The starting design was a 116-residue nanobody modelled against a TNase-like domain-containing protein.

Target: MYEYKCDITRVVDGDTVDAEIDLGFDIIFKSRIRLYGIDTPESRTSNKDEKARGKLAAKFLSDSILHADNIVVQTKLDKKGKFGRVLGVIVADDVDLNQALIDNYHAVPYTGQSKTLTAQMHQKNKEKLLELGKYEEVTD

Starting nanobody: EVQLVESGGGLVQAGGSLRLSCAASGSIFKIVDMGWYRQAPGKQRVVVASIDLGGTLTYSNSVKGRFTISRDNAKNTVYLQMNSLKPEDTAVYYCWLKGFRGQEYWGQGTQVTVSS

Computed backbone of the complex, before any changes:
Amino acid sequence: MYEYKCDITRVVDGDTVDAEIDLGFDIIFKSRIRLYGIDTPESRTSNKDEKARGKLAAKFLSDSILHADNIVVQTKLDKKGKFGRVLGVIVADDVDLNQALIDNYHAVPYTGQSKTLTAQMHQKNKEKLLELGKYEEVTD
Amino acid sequence: EVQLVESGGGLVQAGGSLRLSCAASGSIFKIVDMGWYRQAPGKQRVVVASIDLGGTLTYSNSVKGRFTISRDNAKNTVYLQMNSLKPEDTAVYYCWLKGFRGQEYWGQGTQVTVSS
């Protein structure tokens, strides 16, 4: 596992960002980063409830990045797939943002479990967000 | 150790105003959300208003247009300006803060009583 300073250039989704990764030696690597070990609601979907919660996750991530002075990515095993993106943990001012998304009910831990179990975990997060007044049911 | 100190509660006539404030002290690692909850006699504690790190405001429907929440990040202080108060607003008001790691901090509560 390696750690690199980076600048986040765009929050694509609650678990996906575009970044400029400083590899040292005046080498800047432009890449998309997938946040390791978590799943957030899809922000590009026809399901309006899921889309709305996906946008909340992306907003949480964007706000956290905007108010951070120093951002690093801790890369996981660099297996380049056909998607051409880095898998890692985003750390902002010593805060693990992958974990912060979980702790603030915007993400669930993801280790490859079934879609059914993952959906149940997201439903629990939705219920918590409703309880906290951070989310209102979306009706057509 | 974190302590939340509320102030500004009290007795007021209907139509009046109060300004609540809540200052946090102690070792606080970055706060994501600040807000106010209230608990009326015989009722559950419910959210009144909150403000997140990005400045997005959330109000319960019963207080929209009458209450205004704000935060001062440098002082770790959250405010609730309560205008056009109604007897239905009578409750114990609790300050609430939430950190990045899910930690929640609650004040001891301050009584707000609105007489008709």
């Amino acid at each position: 596992m390696y750690e690199y300073k980076c600048d986040i250039t765009r929050v694509v989704d609650g678990d996906t960002v575009d970044a400029e990764i400083d590899l040292g030696f005046d080498i800047i690597f432009k890449s998309r980063i997938r946040l390791y070990g978590i799943d957030t609601p899809e922000s590009r979907t026809s399901n309006k409830d899921e889309k709305a919660r996906g946008k909340l996750a992306a907003k949480f991530l964007s706000d956290s990045i905007l108010h951070a002075d120093n951002i690093v990515v801790q890369t996981k095993l660099d297996k380049k797939g056909k998607f051409g993106r880095v898998l890692g943990v985003i750390v902002a001012d010593d805060v693990d943002l992958n974990q912060a998304l979980i702790d603030n009910y915007h993400a669930v831990p993801y280790t490859g479990q079934s879609k059914t179990l993952t959906a149940q975990m997201h439903q629990k997060n939705k219920e918590k967000l409703l309880e906290l007044g951070k989310y209102e049911e979306v009706t057509d | 150790e974190v302590q939340l100190v509320e102030s500004g509660g009290g007795l007021v006539q209907a139509g009046g105003s109060l300004r609540l404030s809540c200052a946090a002290s102690g070792s606080i690692f970055k706060i994501v959300d600040m807000g106010w909850y209230r608990q009326a006699p015989g009722k559950q504690r419910v959210v009144v208003a909150s403000i997140d790190l990005g400045g997005t405001l959330t109000y319960s429907n019963s207080v929209k247009g009458r209450f205004t929440i704000s935060r001062d990040n440098a002082k770790n202080t959250v405010y609730l300006q309560m205008n056009s108060l109604k007897p239905e607003d009578t409750a114990v008001y609790y300050c609430w803060l939430k950190g990045f790691r899910g930690q929640e901090y609650w004040g001891q509560g301050t009584q707000v009583t609105v007489s008709s």

Every structure and binding outcome here was predicted, and none was measured. Numbering runs sequentially along each chain rather than by an antibody scheme.

In CDR1, binder F29 and V32 rested on target V95 and F60 respectively. Binder K30 formed a salt bridge with target D93 and a hydrogen bond to the target's H67 backbone, while binder D33 paired with target K134. In CDR2, binder L53 lay against target H67, and binder D52 and T56 both engaged target K59, with the aspartate also near the like charge of target D63. In CDR3, binder F100 covered target F60, S64 and V95, its backbone hydrogen-bonded to target N104.

Each variant was built on the best design so far, called the parent.

## Variant 1

Scoring G54N+E104I suggested much poorer binding. Binder G54 had grazed target D63 and H67, while binder E104 had no steady partner. The variant could not be placed reliably. Asparagine may have crowded a spot suited to glycine, but neither edit was tested alone.

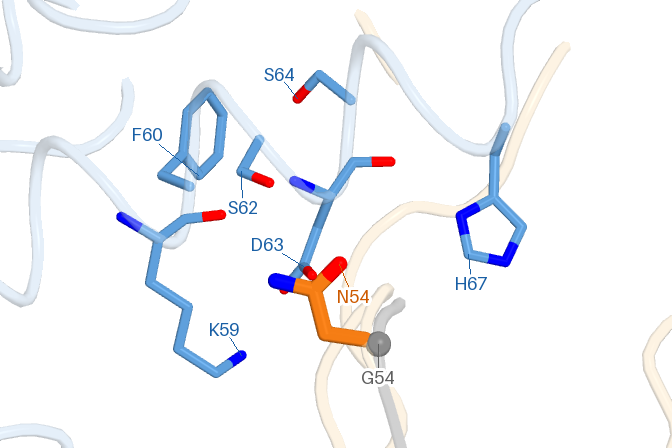
G54N laid onto the parent's pose near target D63 and H67, with the old side chain gray, the new one orange and target residues blue. In every panel, a dashed line is a polar contact in that particular model; the description keeps to bonds found in a majority of the models.

## Variant 2

The D33F variant's predicted affinity sank far below the parent's. Phenylalanine removed the charge that had paired with target K134, and no dependable binding mode emerged. This suggested that the salt bridge mattered, that the ring was too bulky, or both.

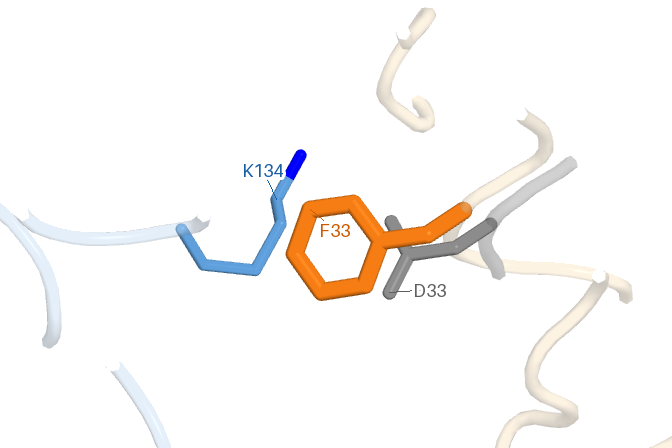
D33F beside target K134.

## Variant 3

Grafting T56N+F100Y onto the parent loosened its modelled grip. The edits altered the binder's hydrogen-bond partner for target K59 and added a hydroxyl to the ring facing target F60 and V95. Either could have been costly, but the pose was too uncertain to tell.

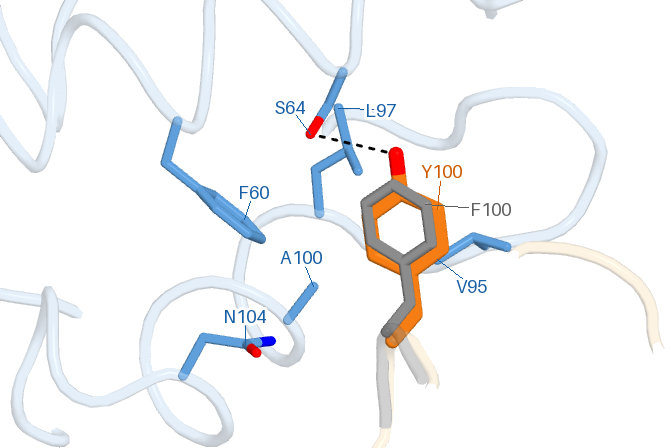
F100Y among target F60, S64, V95 and L97.

## Variant 4

After D52E+T58N+G99T+F100L, the computed affinity was higher, and this variant became the parent. Binder E52 lay against target K134, where the shorter aspartate had sat near target K59 and D63. Binder N58 turned a glancing contact into packing with target G133 and K134. Binder L100 kept target F60 and V95 and exchanged S64 and N104 for nonpolar L97 and A100, while binder T99 had no steady partner.

Elsewhere, binder V47 met target L132, binder K64 paired with target E136, and binder K98 hydrogen-bonded to the target's D103 backbone. The broader footprint plausibly helped, though no single edit could be credited.

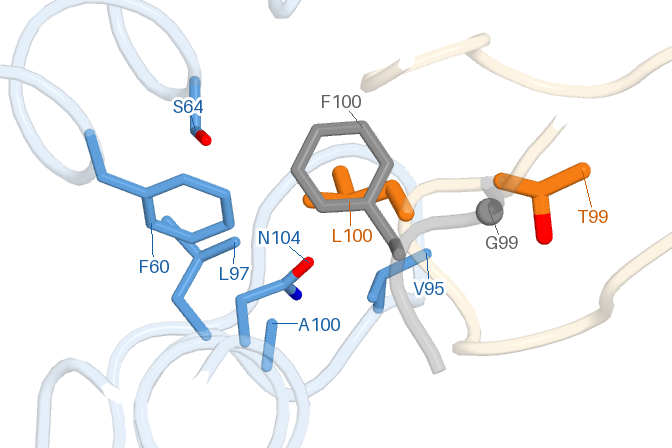
F100L+G99T near target F60, V95, L97, A100 and N104.

## Variant 5

L100F was predicted to leave binding about the same, so the parent kept leucine. Both side chains reached target F60, V95 and L97. The ring gained target S64 but lost A100, and binder R101 left target V95, apparently an even trade in this background.

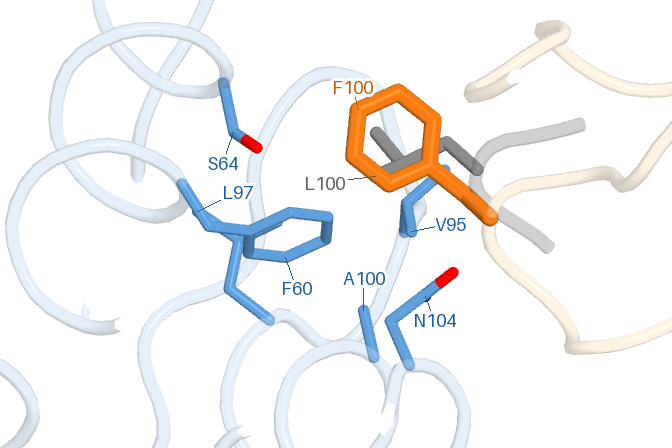
L100F with target F60, S64, V95, L97 and A100.

## Variant 6

Scoring F29W+K30N+G54A+N58E pointed to far poorer binding. The edits enlarged the ring on target V95, removed the charge paired with target D93, added a methyl near target D63 and put an acid by target G133. Without a trustworthy pose, their effects could not be separated.

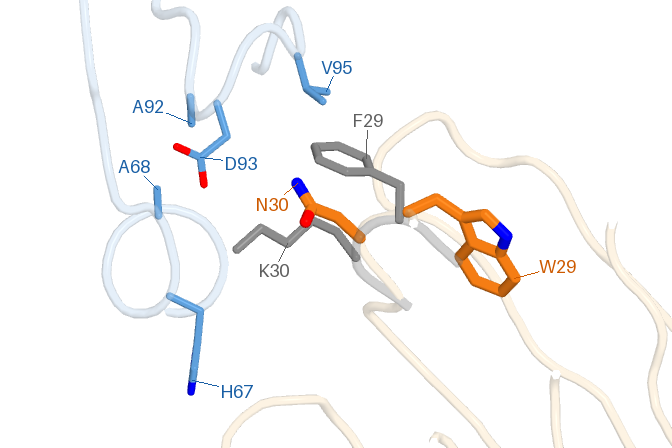
K30N+F29W near target H67, D93 and V95.

## Variant 7

The F29S variant's predicted affinity rose above the parent's, and the edit was carried forward. Serine gave up the ring's contact with target V95, but binder E52 gained a salt bridge with target K134, and binder R101 a hydrogen bond to the target's D94 backbone. The smaller residue may have let this leucine-bearing parent settle differently.

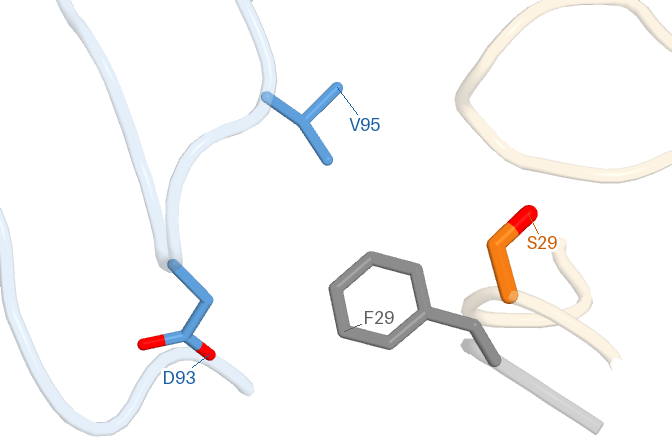
F29S beside target D93 and V95.

## Variant 8

Grafting L100F onto this new parent greatly loosened its modelled grip. The ring touched target F60, S64 and V95 but missed L97 and A100. Binder K30 gained packing with target D93, but binder E52 lost its salt bridge and binder R101 left target V95. The same edit had been neutral alongside binder F29, suggesting that binder positions 29 and 100 were coupled.

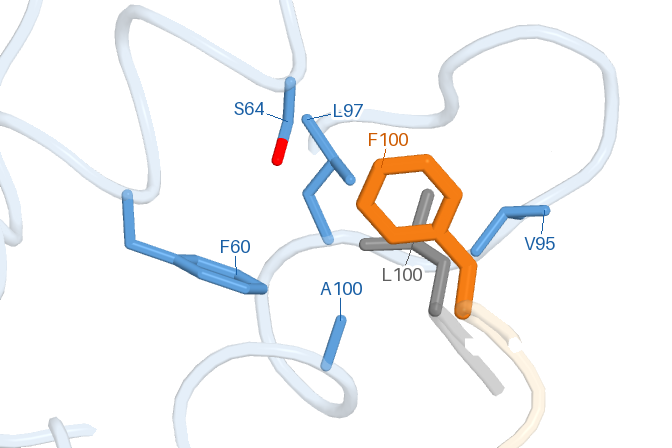
L100F among target F60, S64, V95, L97 and A100.

## Variant 9

After L53I+K98A+T99L+L100F, the expected affinity was much lower. Binder I53 still met target H67, binder L99 found no partner, and binder A98 could not hydrogen-bond to the target's D103 backbone. The contact changes of variant 8 also recurred, so phenylalanine may again have contributed.

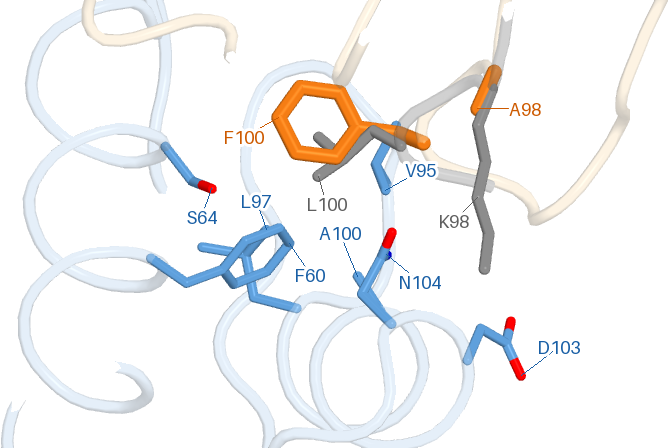
L100F+K98A near target F60, V95, L97 and D103.

## Variant 10

K98M was predicted to strengthen binding and joined the parent. Methionine traded lysine's hydrogen bond to the target's D103 backbone for packing against target Y105 and L132. Binder W96 also reached target L132, and the binder's L100 backbone bonded to target N104. A flexible nonpolar chain seemed to suit this patch enough to outweigh losses at target K134, which no longer formed a salt bridge with binder E52 or packed with binder N58.

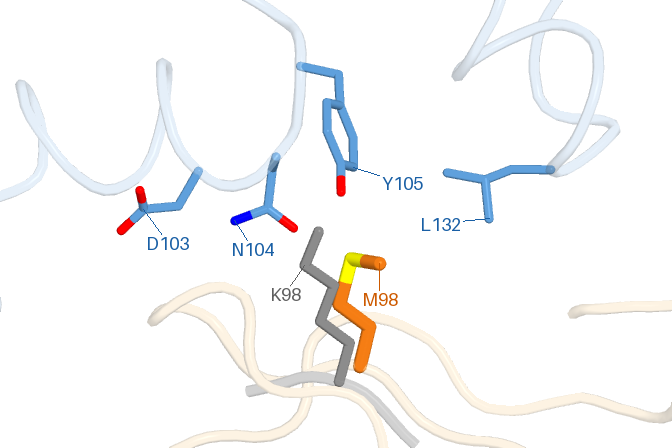
K98M with target D103, Y105 and L132.

## Variant 11

Scoring D33S+S50A+L53F+G54L suggested far weaker binding, with no reliable placement. Serine removed the charge facing target K134, alanine trimmed a marginal contact with target L132, and the other edits added bulk near target D63 and H67. Lost pairing and crowding were both plausible causes.

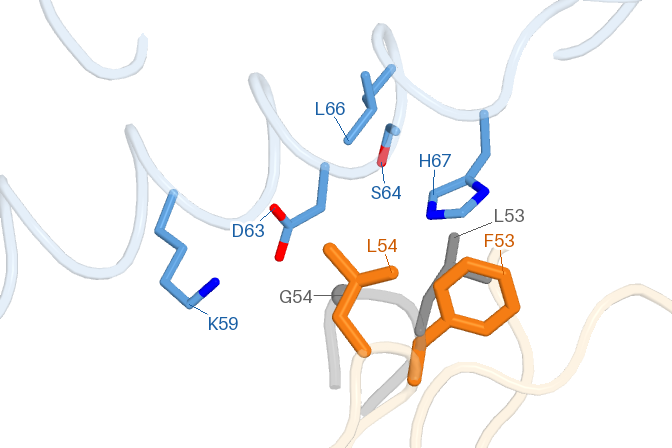
G54L+L53F near target K59, D63 and H67.

## Variant 12

The I31P+D33N+E52D+M98K variant's computed affinity fell far below the parent's. Binder N33 still hydrogen-bonded to target K134, but without a charge. Binder D52 paired with target K59, and binder K98 replaced nonpolar packing with hydrogen bonds to target D103 and Y105. Binder P31, like isoleucine, made no steady contact but might have strained CDR1. The new polar contacts apparently did not repay the losses.

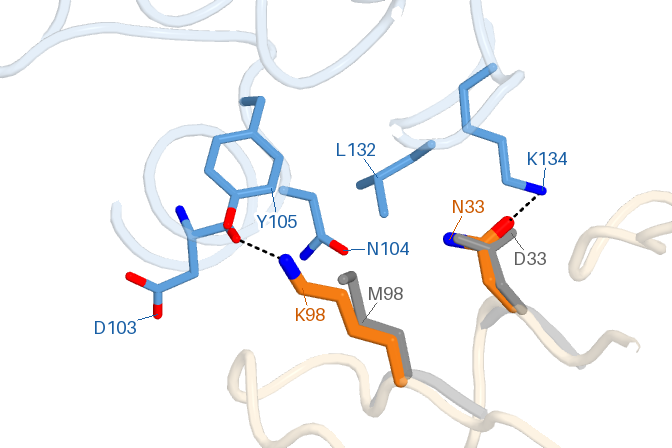
M98K+D33N with target D103, Y105, L132 and K134.

## Variant 13

Grafting S29F+L100F onto the parent improved its predicted grip, and both edits were kept. Binder F29 returned to target V95, while binder F100 retained all of leucine's contacts and added target S64. Binder K30 shifted from the target's H67 backbone to its D93 backbone and V95, binder R101 left target V95, and binder E104 paired with target K128. The two rings may have fitted best together and alongside binder M98, although neither was tested alone on this parent.

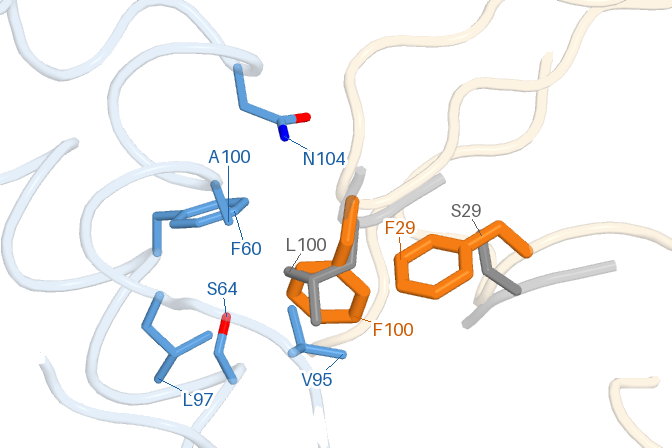
L100F+S29F near target F60, S64, V95, L97 and A100.

## Variant 14

After F29R, the modelled affinity was lower. Arginine found no steady partner in place of target V95, and neighbouring binder K30 lost its contacts with that valine and the target's D93 backbone. In this background, the ring probably helped seat CDR1.

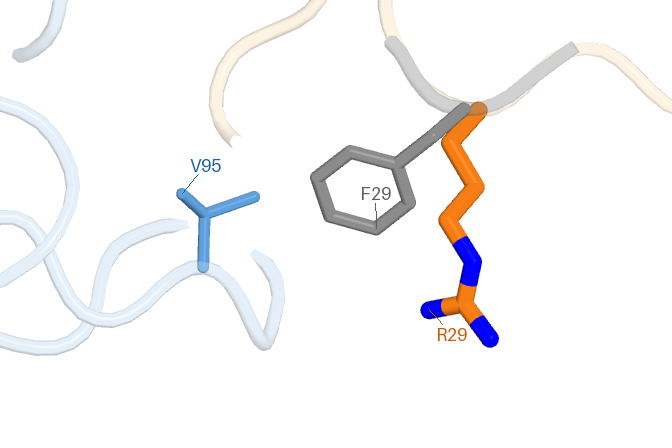
F29R beside target V95.

## Variant 15

L53I+N58I was predicted to weaken binding. Binder I53 added a backbone hydrogen bond to target H67, while target K134 gained packing from binder I58 and a salt bridge from binder E52. However, binder K30 lost its hold on target D93 and V95, and binder V47 left target L132. Local gains in CDR2 may have cost the fit elsewhere.

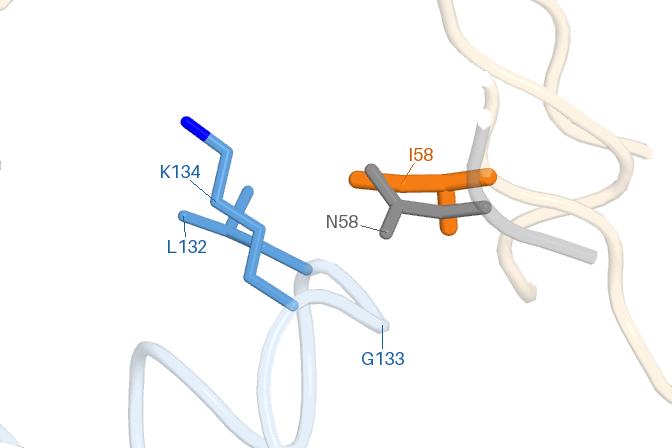
N58I near target L132, G133 and K134.

## Variant 16

Scoring F100D suggested much poorer binding, and no credible pose remained. The ring had contacted target F60, S64, V95, L97 and A100. Aspartate would fill little of this mostly nonpolar site, and burying its charge there would probably be costly.

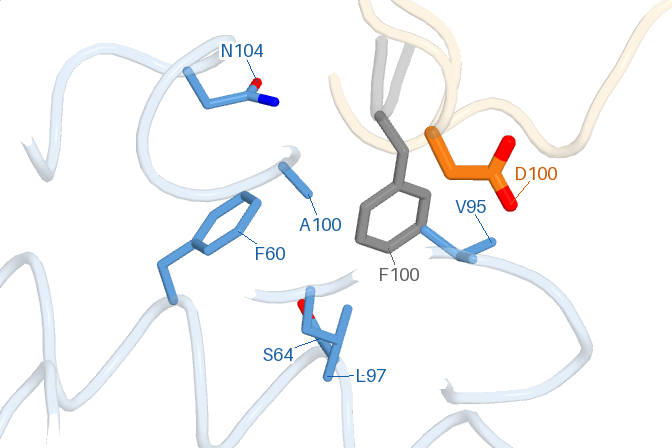
F100D laid onto the parent's pose among target F60, V95, L97 and A100.

## Variant 17

The K30S+S50D+T56H+N58F variant's predicted affinity dropped far below the parent's. The edits shortened the side chain by target D93 and V95, put a charge near target L132, and brought rings toward target K59 and G133. The variant could not be placed with confidence, leaving the cause unresolved.

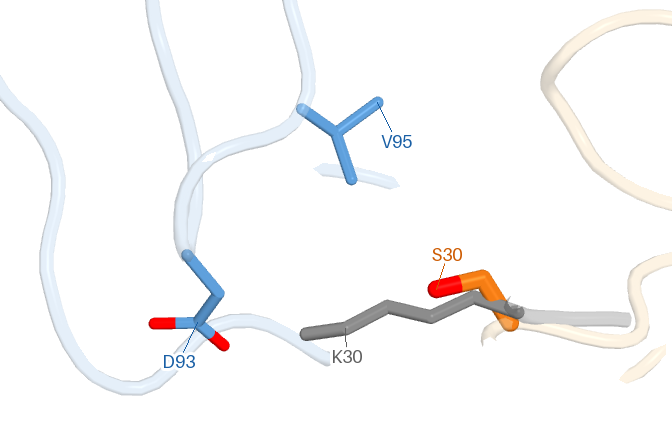
K30S laid onto the parent's pose beside target D93 and V95.

## The resulting design

The best design was variant 13, predicted to bind far better than the start. It carried D52E+T58N+K98M+G99T, with binder positions 29 and 100 both back at phenylalanine.

Final nanobody: EVQLVESGGGLVQAGGSLRLSCAASGSIFKIVDMGWYRQAPGKQRVVVASIELGGTLNYSNSVKGRFTISRDNAKNTVYLQMNSLKPEDTAVYYCWLMTFRGQEYWGQGTQVTVSS

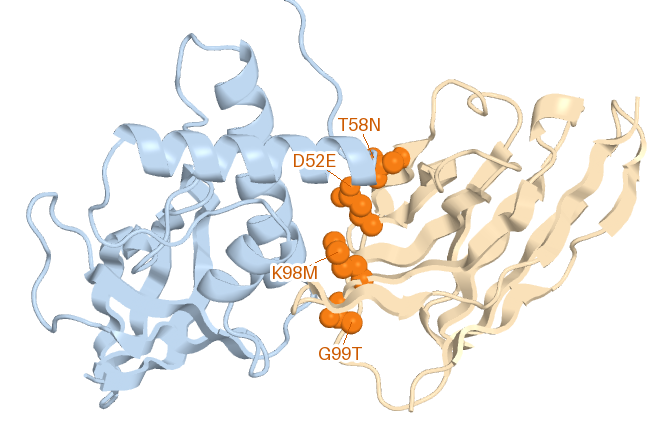
The whole final complex, with the target pale blue, the binder pale orange and side chains that differ from the start as orange spheres.

The predictions favored a large nonpolar side chain at binder position 100, against target F60, V95, L97 and A100. Leucine there worked with a small serine at binder position 29, whereas phenylalanine did best with binder F29, so these positions are best chosen together. A second nonpolar patch, target Y105 and L132, favored methionine over lysine at binder position 98, supported by binder V47 and W96.

Around these patches, the models favored complementary polar groups: binder D33 with target K134, binder E52 and T56 with target K59, binder K30 with target D93, binder K64 with target E136, and binder E104 with target K128. Binder V32, L53 and N58 completed the packing on target F60, H67 and G133 respectively.

The predictions argued against aspartate at binder position 100, arginine at 29 and replacing the acid at 33. They also leaned toward keeping binder G54, although it was only ever changed alongside other edits.